A threonine in the target's first strand lies at the centre of the site, where the binder both pairs with its backbone and packs against it. The target is an endonuclease/exonuclease/phosphatase family protein from Flavobacteriales, possibly a single domain of it, and the binder is an 82-residue miniprotein.

Target sequence: MKLATLNINWANKSKSKNHCLKIEKFLNAQDFHFLILTEAINLDLPNFPFKYLSEQIPENIRYENLNYPEYLKGEKAYRTIIYSKFPSVKKHHVIDGKTSLAQEFETEIGNIIIYTTIIGT

Starting binder: MKRYRLIVNKRDEDGNKIRLEVEIYKDDEGRIVVIFQDESENQPPVFELDIEGGKLRLKLIKGDKEELEITIPPDGSSQEVV

This is the structural model for those sequences.
Amino acid sequence: MKLATLNINWANKSKSKNHCLKIEKFLNAQDFHFLILTEAINLDLPNFPFKYLSEQIPENIRYENLNYPEYLKGEKAYRTIIYSKFPSVKKHHVIDGKTSLAQEFETEIGNIIIYTTIIGT
Amino acid sequence: MKRYRLIVNKRDEDGNKIRLEVEIYKDDEGRIVVIFQDESENQPPVFELDIEGGKLRLKLIKGDKEELEITIPPDGSSQEVV
């Protein structure tokens, strides 16, 4: 059972206009059961039939906060996303749904609860 | 399964802070709980966690290269990568 995590820094398009495609190509070549993204936009990850999202970051905050790049304008952005091979069987309570996500999954090795959070941004 | 805690606390080649805390344990109902907490300042390397045969492996992957592999002991010790 393989879990992977990656902070994608909003697909940092300022480094390369193809950076989002490079991230997708890398991740689509991997064999993960669960993928946790932080500082995330939606990616095209066809190997994961299920996706669970933290609360969307409000558009106005993205324009007012210097830590959010201008190319994120018009994108749906989330502090964390869980991509999964398995459907969630239970959503667990989190204190702050904007920064955190908790989902329970049934797997071949038993039930797994994934808590993910990001601190600072 | 005992409680495992891993703390990655280092800087990358560009001086960016990489801080990841992973905790893994079984709850009273026998469910595997994985807690991931990202405190990195920038885009950190990929962290891969593999739960296999009572072992816990953490890999640090940058691009196509594995930069670090840690096998976490089954006795639930905490480790910090510098």

The binder's third strand pairs with the target from Asn111 to Thr117, and its fourth pairs with the target's first strand, including that threonine, Thr5. All structures and binding effects here are computed rather than measured, and may be mistaken. Each round edits the template, meaning the best design so far.

## Round 1: Arg31Met

Arg31, in the binder's third strand, forms a salt bridge with target Glu104 and lies against Asn111 and Ile113, near the like-charged Lys90. With Arg31Met, predicted binding falls sharply, and the edit is dropped. The variant cannot be placed on the target with confidence, so its contacts are unknown. A plausible cause is that methionine offers target Glu104 no polar partner.

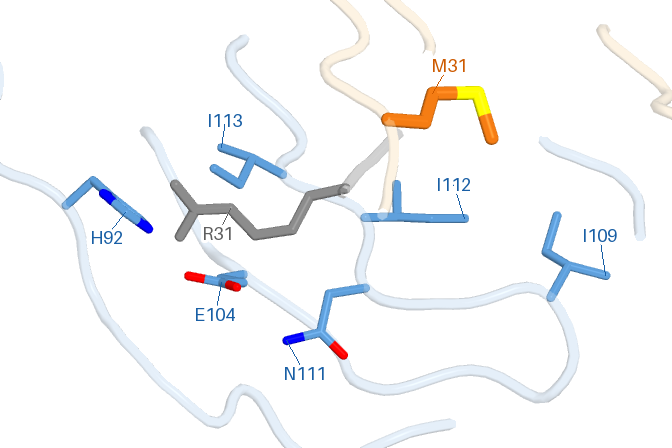
Arg31Met near target Glu104, Asn111 and Ile113, with the old side chain in gray, the new one in orange and target residues in blue. Only one of the repeated predictions is pictured each time, with dashes for its possible hydrogen bonds; a bond that most other predictions lack is treated as absent in the text.

## Round 2: Leu60Phe

Leu60, in the binder's fifth strand, has no lasting contact with the target. By the model's reckoning, the Leu60Phe variant is a stronger binder than the template, and replaces it. The ring only grazes target Phe26, but binder Lys59 gains a hydrogen bond to target Gln30, and binder Glu52 now meets target Ile109. The benefit may therefore be indirect, arising from how this side of the binder settles.

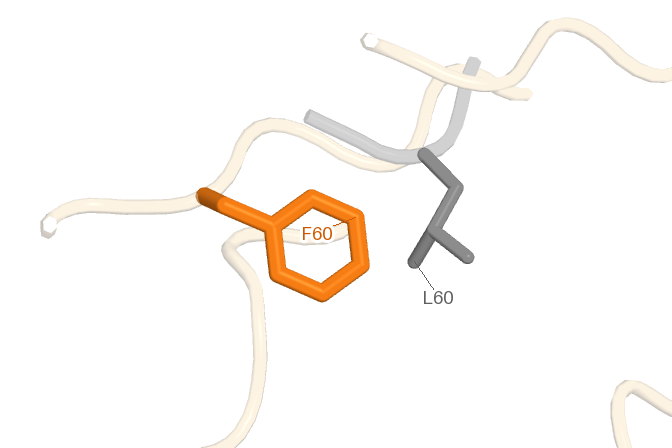
Leu60Phe, with the old binder laid onto the new pose and no target residue near enough to draw.

## Round 3: Leu6Phe/Glu21Asp/Val34Ile

Binder Leu6 and Glu21 make no stable target contact, while Val34, in the third strand, rests on target Leu3 and pairs with Ile113 and Tyr115. Leu6Phe/Glu21Asp/Val34Ile yields a binder predicted to grip less firmly than the template, which stands. Binder Ile34 retains the valine's contacts and adds target Ile112. The contacts do not explain the decline, and no single edit can be blamed.

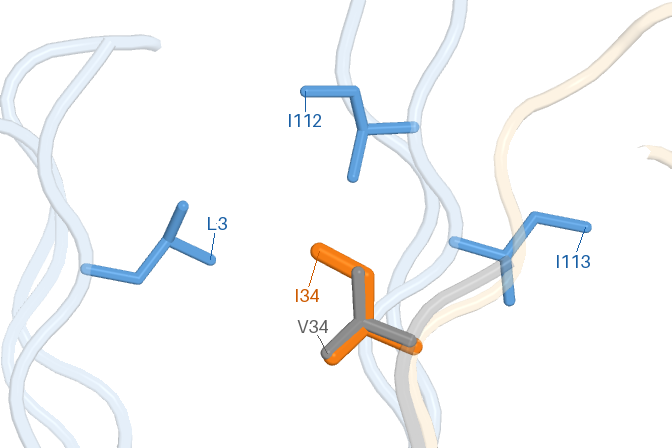
Val34Ile with target Leu3, Ile112 and Ile113.

## Round 4: Asp27Ser/Glu48Leu/Lys59Ser

Binder Asp27 brushes target Ile113, binder Glu48 lies against target Lys2 and Phe32, and binder Lys59 hydrogen-bonds to target Gln30. The Asp27Ser/Glu48Leu/Lys59Ser variant is predicted to bind worse and is set aside. Leucine preserves the glutamate's packing, but neither serine holds a target contact. Losing the hydrogen bond, or the negative charge beside target Lys2, could contribute, although the effects cannot be separated.

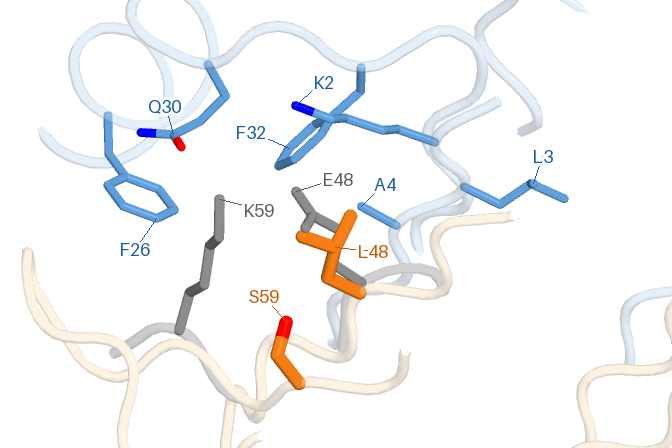
Glu48Leu and Lys59Ser with target Lys2, Phe26, Gln30 and Phe32.

## Round 5: Glu39Val

Glu39, in the loop after the binder's third strand, touches target Ile119. With Glu39Val, predicted binding stays about level, and the template is unchanged. Valine makes no persistent contact, which suggests that this piece of loop packing contributes little.

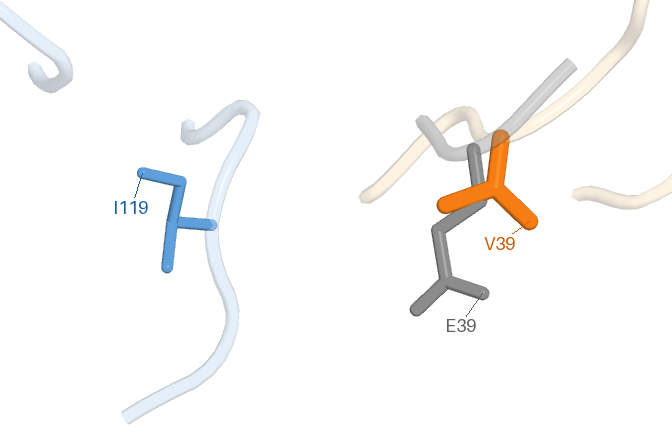
Glu39Val beside target Ile119.

## Round 6: Phe36Ile

Phe36, in the binder's third strand, sets its ring among target Leu3, Thr5, Ile36 and Ile114. The model rates the Phe36Ile variant a weaker binder than the template, so phenylalanine stays. Isoleucine maintains the backbone pairing and touches target Thr116, but loses Leu3 and Ile114. The smaller, branched side chain probably fills this largely hydrophobic patch less completely.

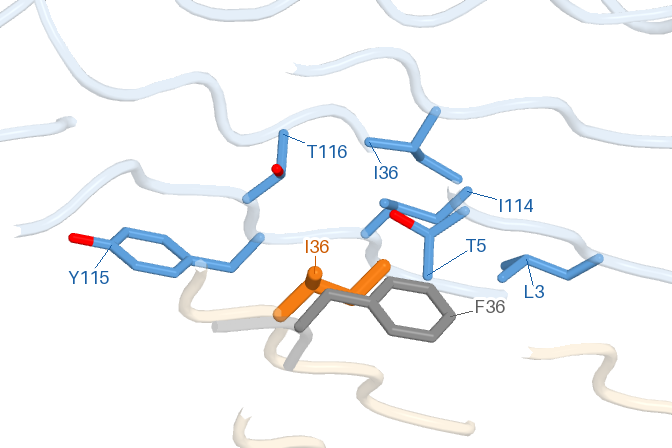
Phe36Ile among target Leu3, Thr5, Ile36, Ile114 and Thr116.

## Round 7: Asp38Asn

Asp38 ends the binder's third strand, hydrogen-bonding to target Thr38 and pairing with the backbone of Thr117. Asp38Asn yields a binder expected to grip more firmly, and it becomes the template. Asparagine exchanges those bonds for one to target Thr5, while binder Leu49 gains packing against target Leu3. A neutral amide, able to donate as well as accept hydrogen bonds, may be easier to enclose among threonines than a charged carboxylate.

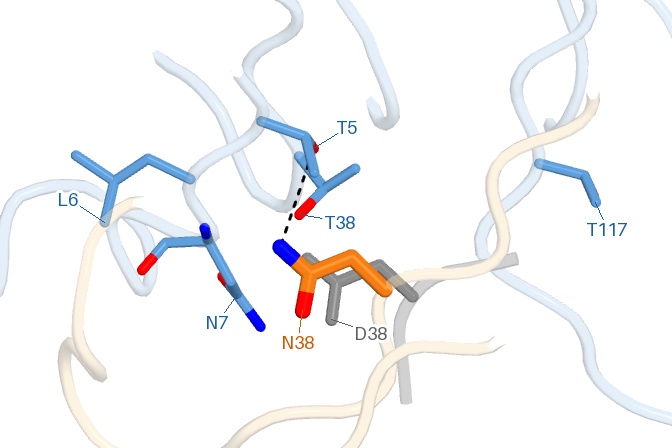
Asp38Asn with target Thr5, Asn7, Thr38 and Thr117.

## Round 8: Glu48Arg

Glu48, in the binder's fourth strand, lies against target Lys2 and Phe32. The Glu48Arg variant binds worse in the prediction and is not retained. Arginine touches the same residues but brings a positive charge close to target Lys2, making repulsion the likely cost.

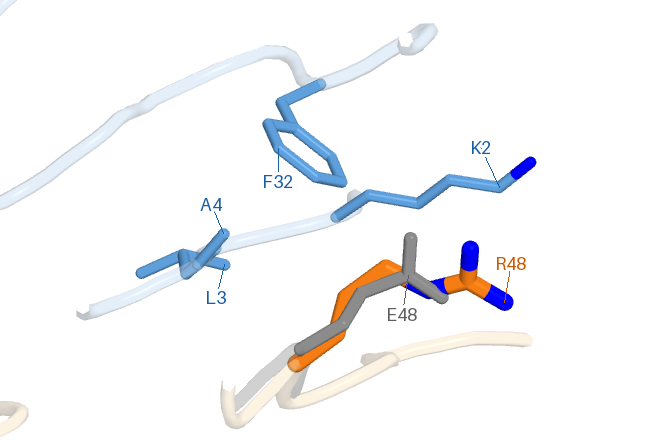
Glu48Arg beside target Lys2 and Phe32.

## Round 9: Gln43Pro

Gln43, in the loop before the binder's fourth strand, touches and hydrogen-bonds to target His19. Computed binding holds roughly steady with Gln43Pro, and the template keeps glutamine. Proline has no lasting target contact, but binder Asn38 gains contacts with target Thr5 and Thr38, and binder Pro44 with target Leu6. Either these compensate or the lost bond is worth little.

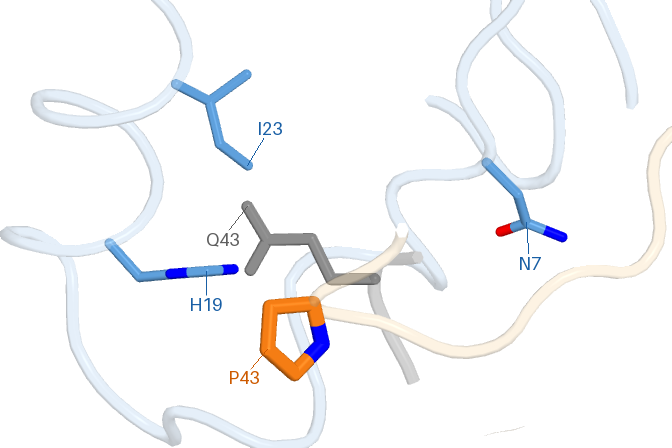
Gln43Pro with target Asn7, His19 and Ile23.

## Round 10: Gln37Leu/Val46Ser/Glu48Ser

Binder Gln37 rests on target Thr117. In the binder's fourth strand, Val46 meets target Leu6, Phe26 and Phe32, and Glu48 meets target Lys2 and Phe32. By the model's estimate, Gln37Leu/Val46Ser/Glu48Ser is a far weaker binder than the template, and it is discarded. Leucine keeps the glutamine's contact, but binder Ser46 loses both aromatic rings and binder Ser48 loses target Lys2. Stripping hydrophobic cover and a complementary charge from one strand could explain the large drop, though each edit's share is unknown.

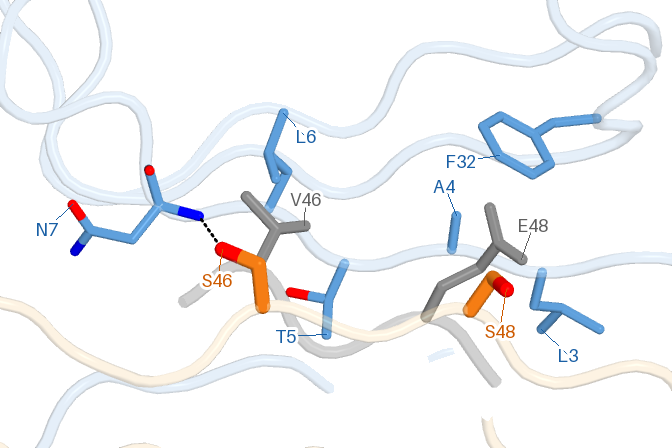
Val46Ser and Glu48Ser with target Ala4, Leu6 and Phe32, the old binder laid onto the new pose.

## Round 11: Ile32Tyr

Ile32, in the binder's third strand, sits against target Ile109 and Ile112 and pairs with Asn111 and Ile113. Ile32Tyr yields a binder modelled to grip about as firmly as the template, which remains in place. Tyrosine reproduces all these contacts, so the position appears to have room for a ring without profiting from it.

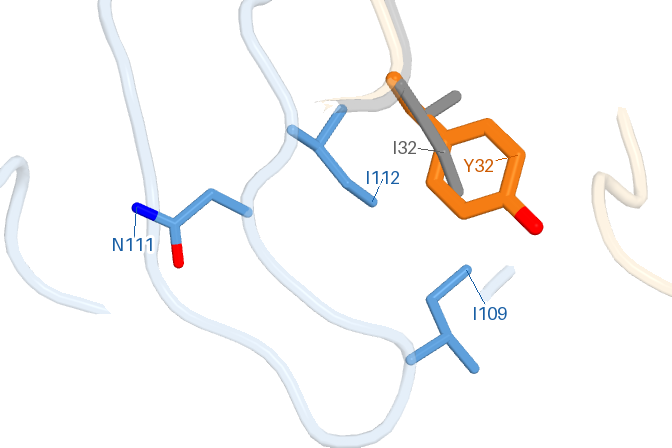
Ile32Tyr with target Ile109, Asn111 and Ile112.

## Round 12: Leu49Tyr

Leu49, in the binder's fourth strand, engages target Leu3 through both backbone pairing and packing. The Leu49Tyr variant is expected to bind worse, and leucine is kept. The pairing survives but the packing disappears, as does that of binder Glu48 against target Lys2. The bulkier, more polar ring probably fits poorly where leucine sits.

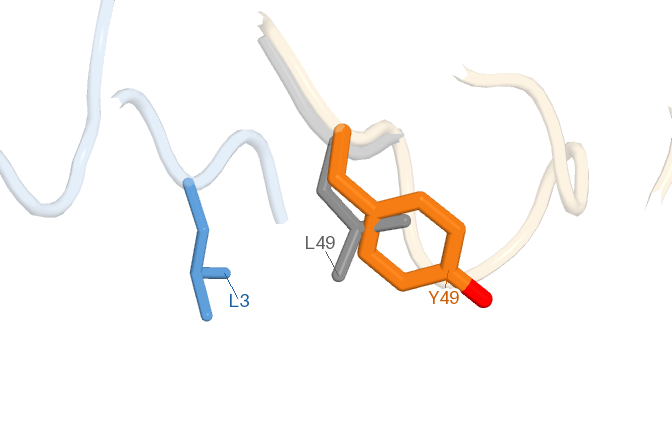
Leu49Tyr beside target Leu3.

## Round 13: Phe36Glu

In the current template, binder Phe36 contacts target Leu3, Thr5 and Ile36. With Phe36Glu, predicted binding goes down, and the edit is rejected. Glutamate hydrogen-bonds to target Thr5 and Thr116 but, like isoleucine earlier, loses Leu3. The new bonds seemingly fail to repay the removal of the ring and the burial of a charge.

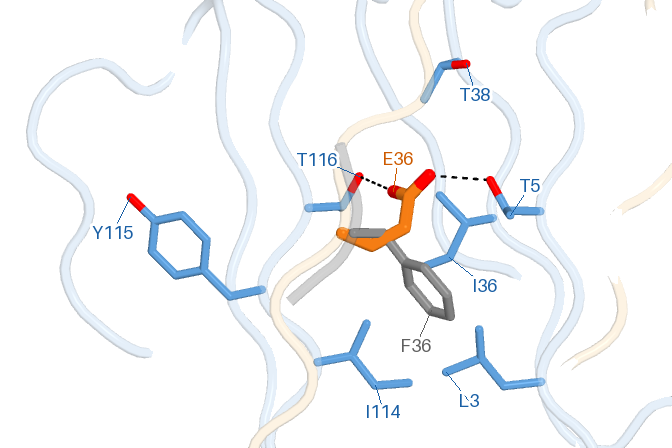
Phe36Glu among target Leu3, Thr5, Ile36 and Thr116.

## Round 14: Pro44Lys

Pro44, just before the binder's fourth strand, leans on target Asn7. The model judges the Pro44Lys variant a weaker binder than the template, which carries on unchanged. Lysine only skims target Leu6 and Asn7, and binder Lys59 loses its bond to target Gln30. A long, positive side chain may suit this loop poorly, but the contacts leave the cause uncertain.

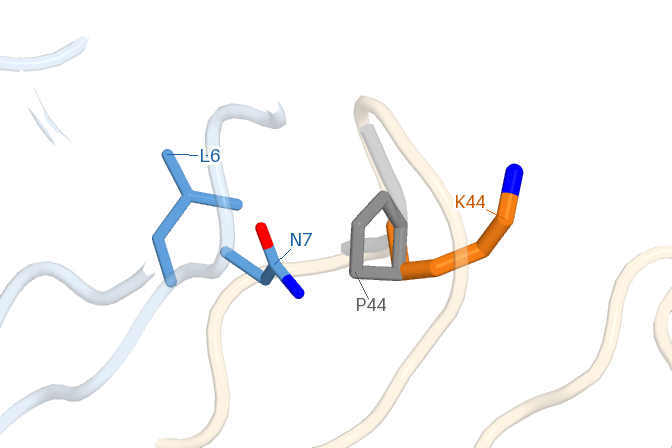
Pro44Lys beside target Leu6 and Asn7.

## Round 15: Gln43Pro/Pro44Asp/Pro45Ile

Binder Gln43 bonds to target His19, binder Pro44 touches target Asn7, and binder Pro45 lightly meets target Thr5 and Leu6. Gln43Pro/Pro44Asp/Pro45Ile yields a binder predicted to grip more firmly, and it becomes the template. Binder Pro43 now lies against target Ile8 and Lys13, while the aspartate has no stable contact and the isoleucine remains marginal. Further away, binder Ile61 gains target Ile23. Since Gln43Pro alone makes little difference, the gain appears to need one or both neighbouring edits, perhaps through a reshaped loop.

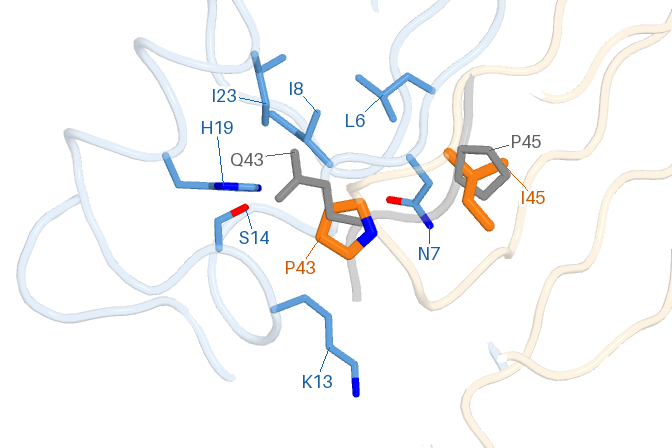
Gln43Pro and Pro45Ile with target Leu6, Ile8, Lys13, His19 and Ile23.

## Round 16: Asp50Ser

Asp50, at the end of the binder's fourth strand, makes only glancing contact with target Met1 and Lys2. The Asp50Ser variant is computed to bind worse and is dropped. Serine touches them just as lightly, but binder Glu52 loses its hold on target Met1 and Ile109. The aspartate may help by attracting target Lys2 at a distance or by steadying the adjoining loop.

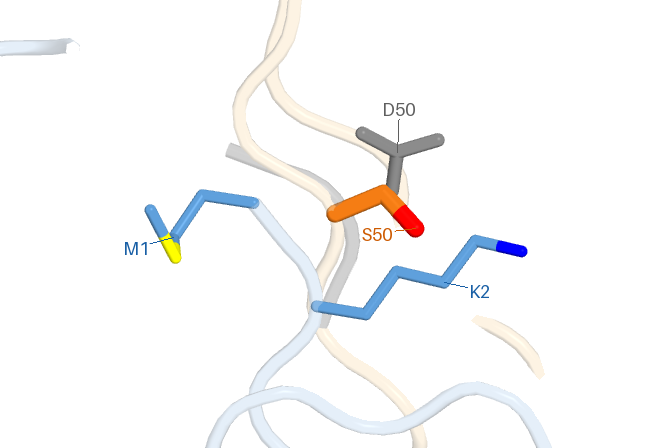
Asp50Ser beside target Met1 and Lys2.

## Round 17: Glu48Asp

Binder Glu48 still lies against target Lys2 and Phe32, and now also sits near the like-charged target Asp31. With Glu48Asp, modelled binding stays about where it is, so the template keeps glutamate. Aspartate forms a salt bridge with target Lys2 and retains Phe32. Set beside the arginine result, this suggests that charge matters more here than length.

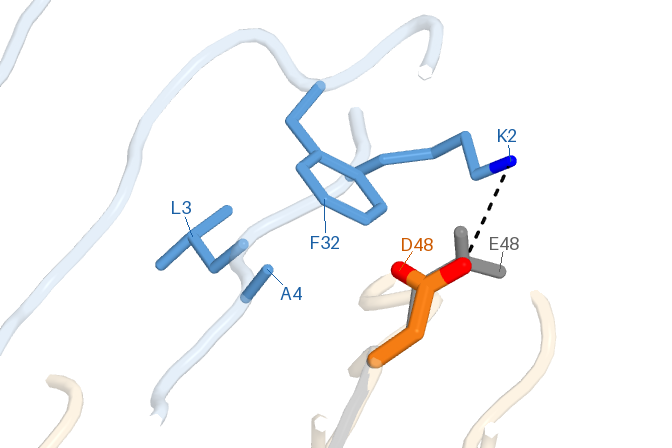
Glu48Asp beside target Lys2 and Phe32.

## Round 18: Val33Ile

Val33, in the binder's third strand, touches target Ile113. By the model's reckoning, the Val33Ile variant is about as good a binder as the template, and it is not adopted. Isoleucine also reaches target Tyr115, while binder Pro43 loses target Lys13. These changes may offset each other, or both may be minor.

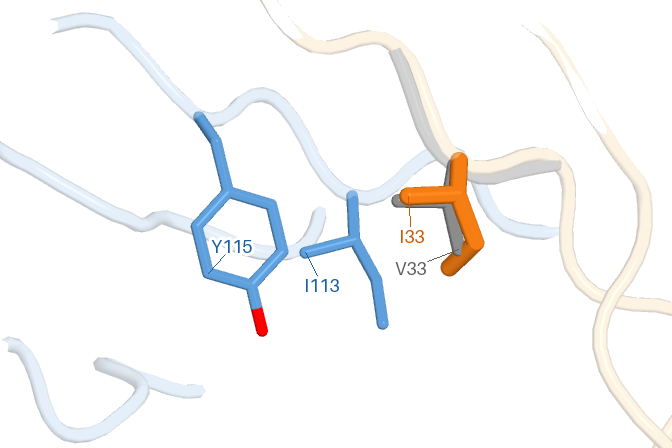
Val33Ile with target Ile113 and Tyr115.

## Round 19: Arg31His/Ile32Met/Ile61Thr

Binder Arg31 forms its salt bridge with target Glu104, binder Ile32 rests on target Ile109 and Ile112, and binder Ile61, in a loop, meets target Leu6, Ile23 and Phe26. Arg31His/Ile32Met/Ile61Thr yields a binder expected to grip about as firmly, leaving the template in place. Histidine hydrogen-bonds to target Glu104, consistent with a polar partner being sufficient there. Methionine keeps only the backbone pairing, and threonine only target Phe26. New hydrogen bonds from binder Glu41 and Asp44 to target Asn9 and His19, respectively, may balance the lost packing.

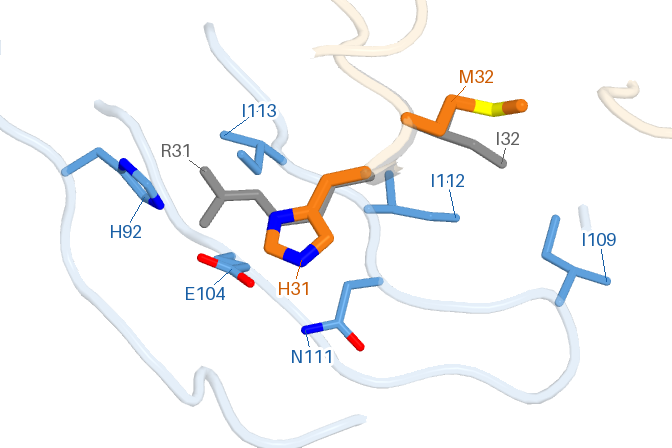
Arg31His and Ile32Met with target Glu104, Ile109, Asn111, Ile112 and Ile113.

## The resulting design

The best design is the template from round 15, carrying Leu60Phe/Asp38Asn/Gln43Pro/Pro44Asp/Pro45Ile. It is predicted to bind far better than the starting design, and its interface is modelled with confidence.

Final binder: MKRYRLIVNKRDEDGNKIRLEVEIYKDDEGRIVVIFQNESENPDIVFELDIEGGKLRLKFIKGDKEELEITIPPDGSSQEVV

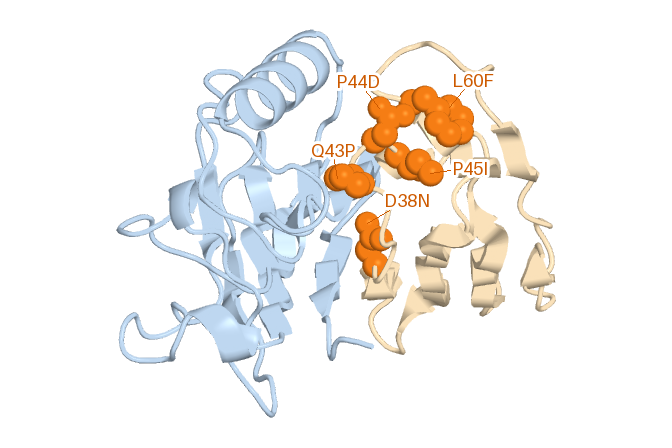
The whole final complex, with the target in pale blue, the binder in pale orange and side chains that differ from the start as orange spheres.

The predictions favor a binder whose third and fourth strands pair with the target's backbone along Asn111 to Thr117 and Met1 to Thr5. At the centre of that frame, they prefer phenylalanine at binder position 36, a neutral amide at 38 beside target Thr5, and leucine over tyrosine at 49. A hydrophobic residue at binder position 46, facing target Leu6, Phe26 and Phe32, also seems valuable, although that evidence comes from combined edits.

Around this centre, the predictions favor a polar partner for target Glu104 at binder position 31, and acidic residues at 48 and 50 near target Lys2. They also favor phenylalanine at binder position 60, and proline, aspartate and isoleucine together at 43 to 45, despite the modest direct contact of most of these residues. Binder positions 32, 33 and 39 tolerate the substitutions tried. The binder edits to avoid, on the same computed evidence, are methionine at 31, a smaller or charged residue at 36, a positive charge at 44 or 48, and trimming the fourth strand's target-facing side chains to serine.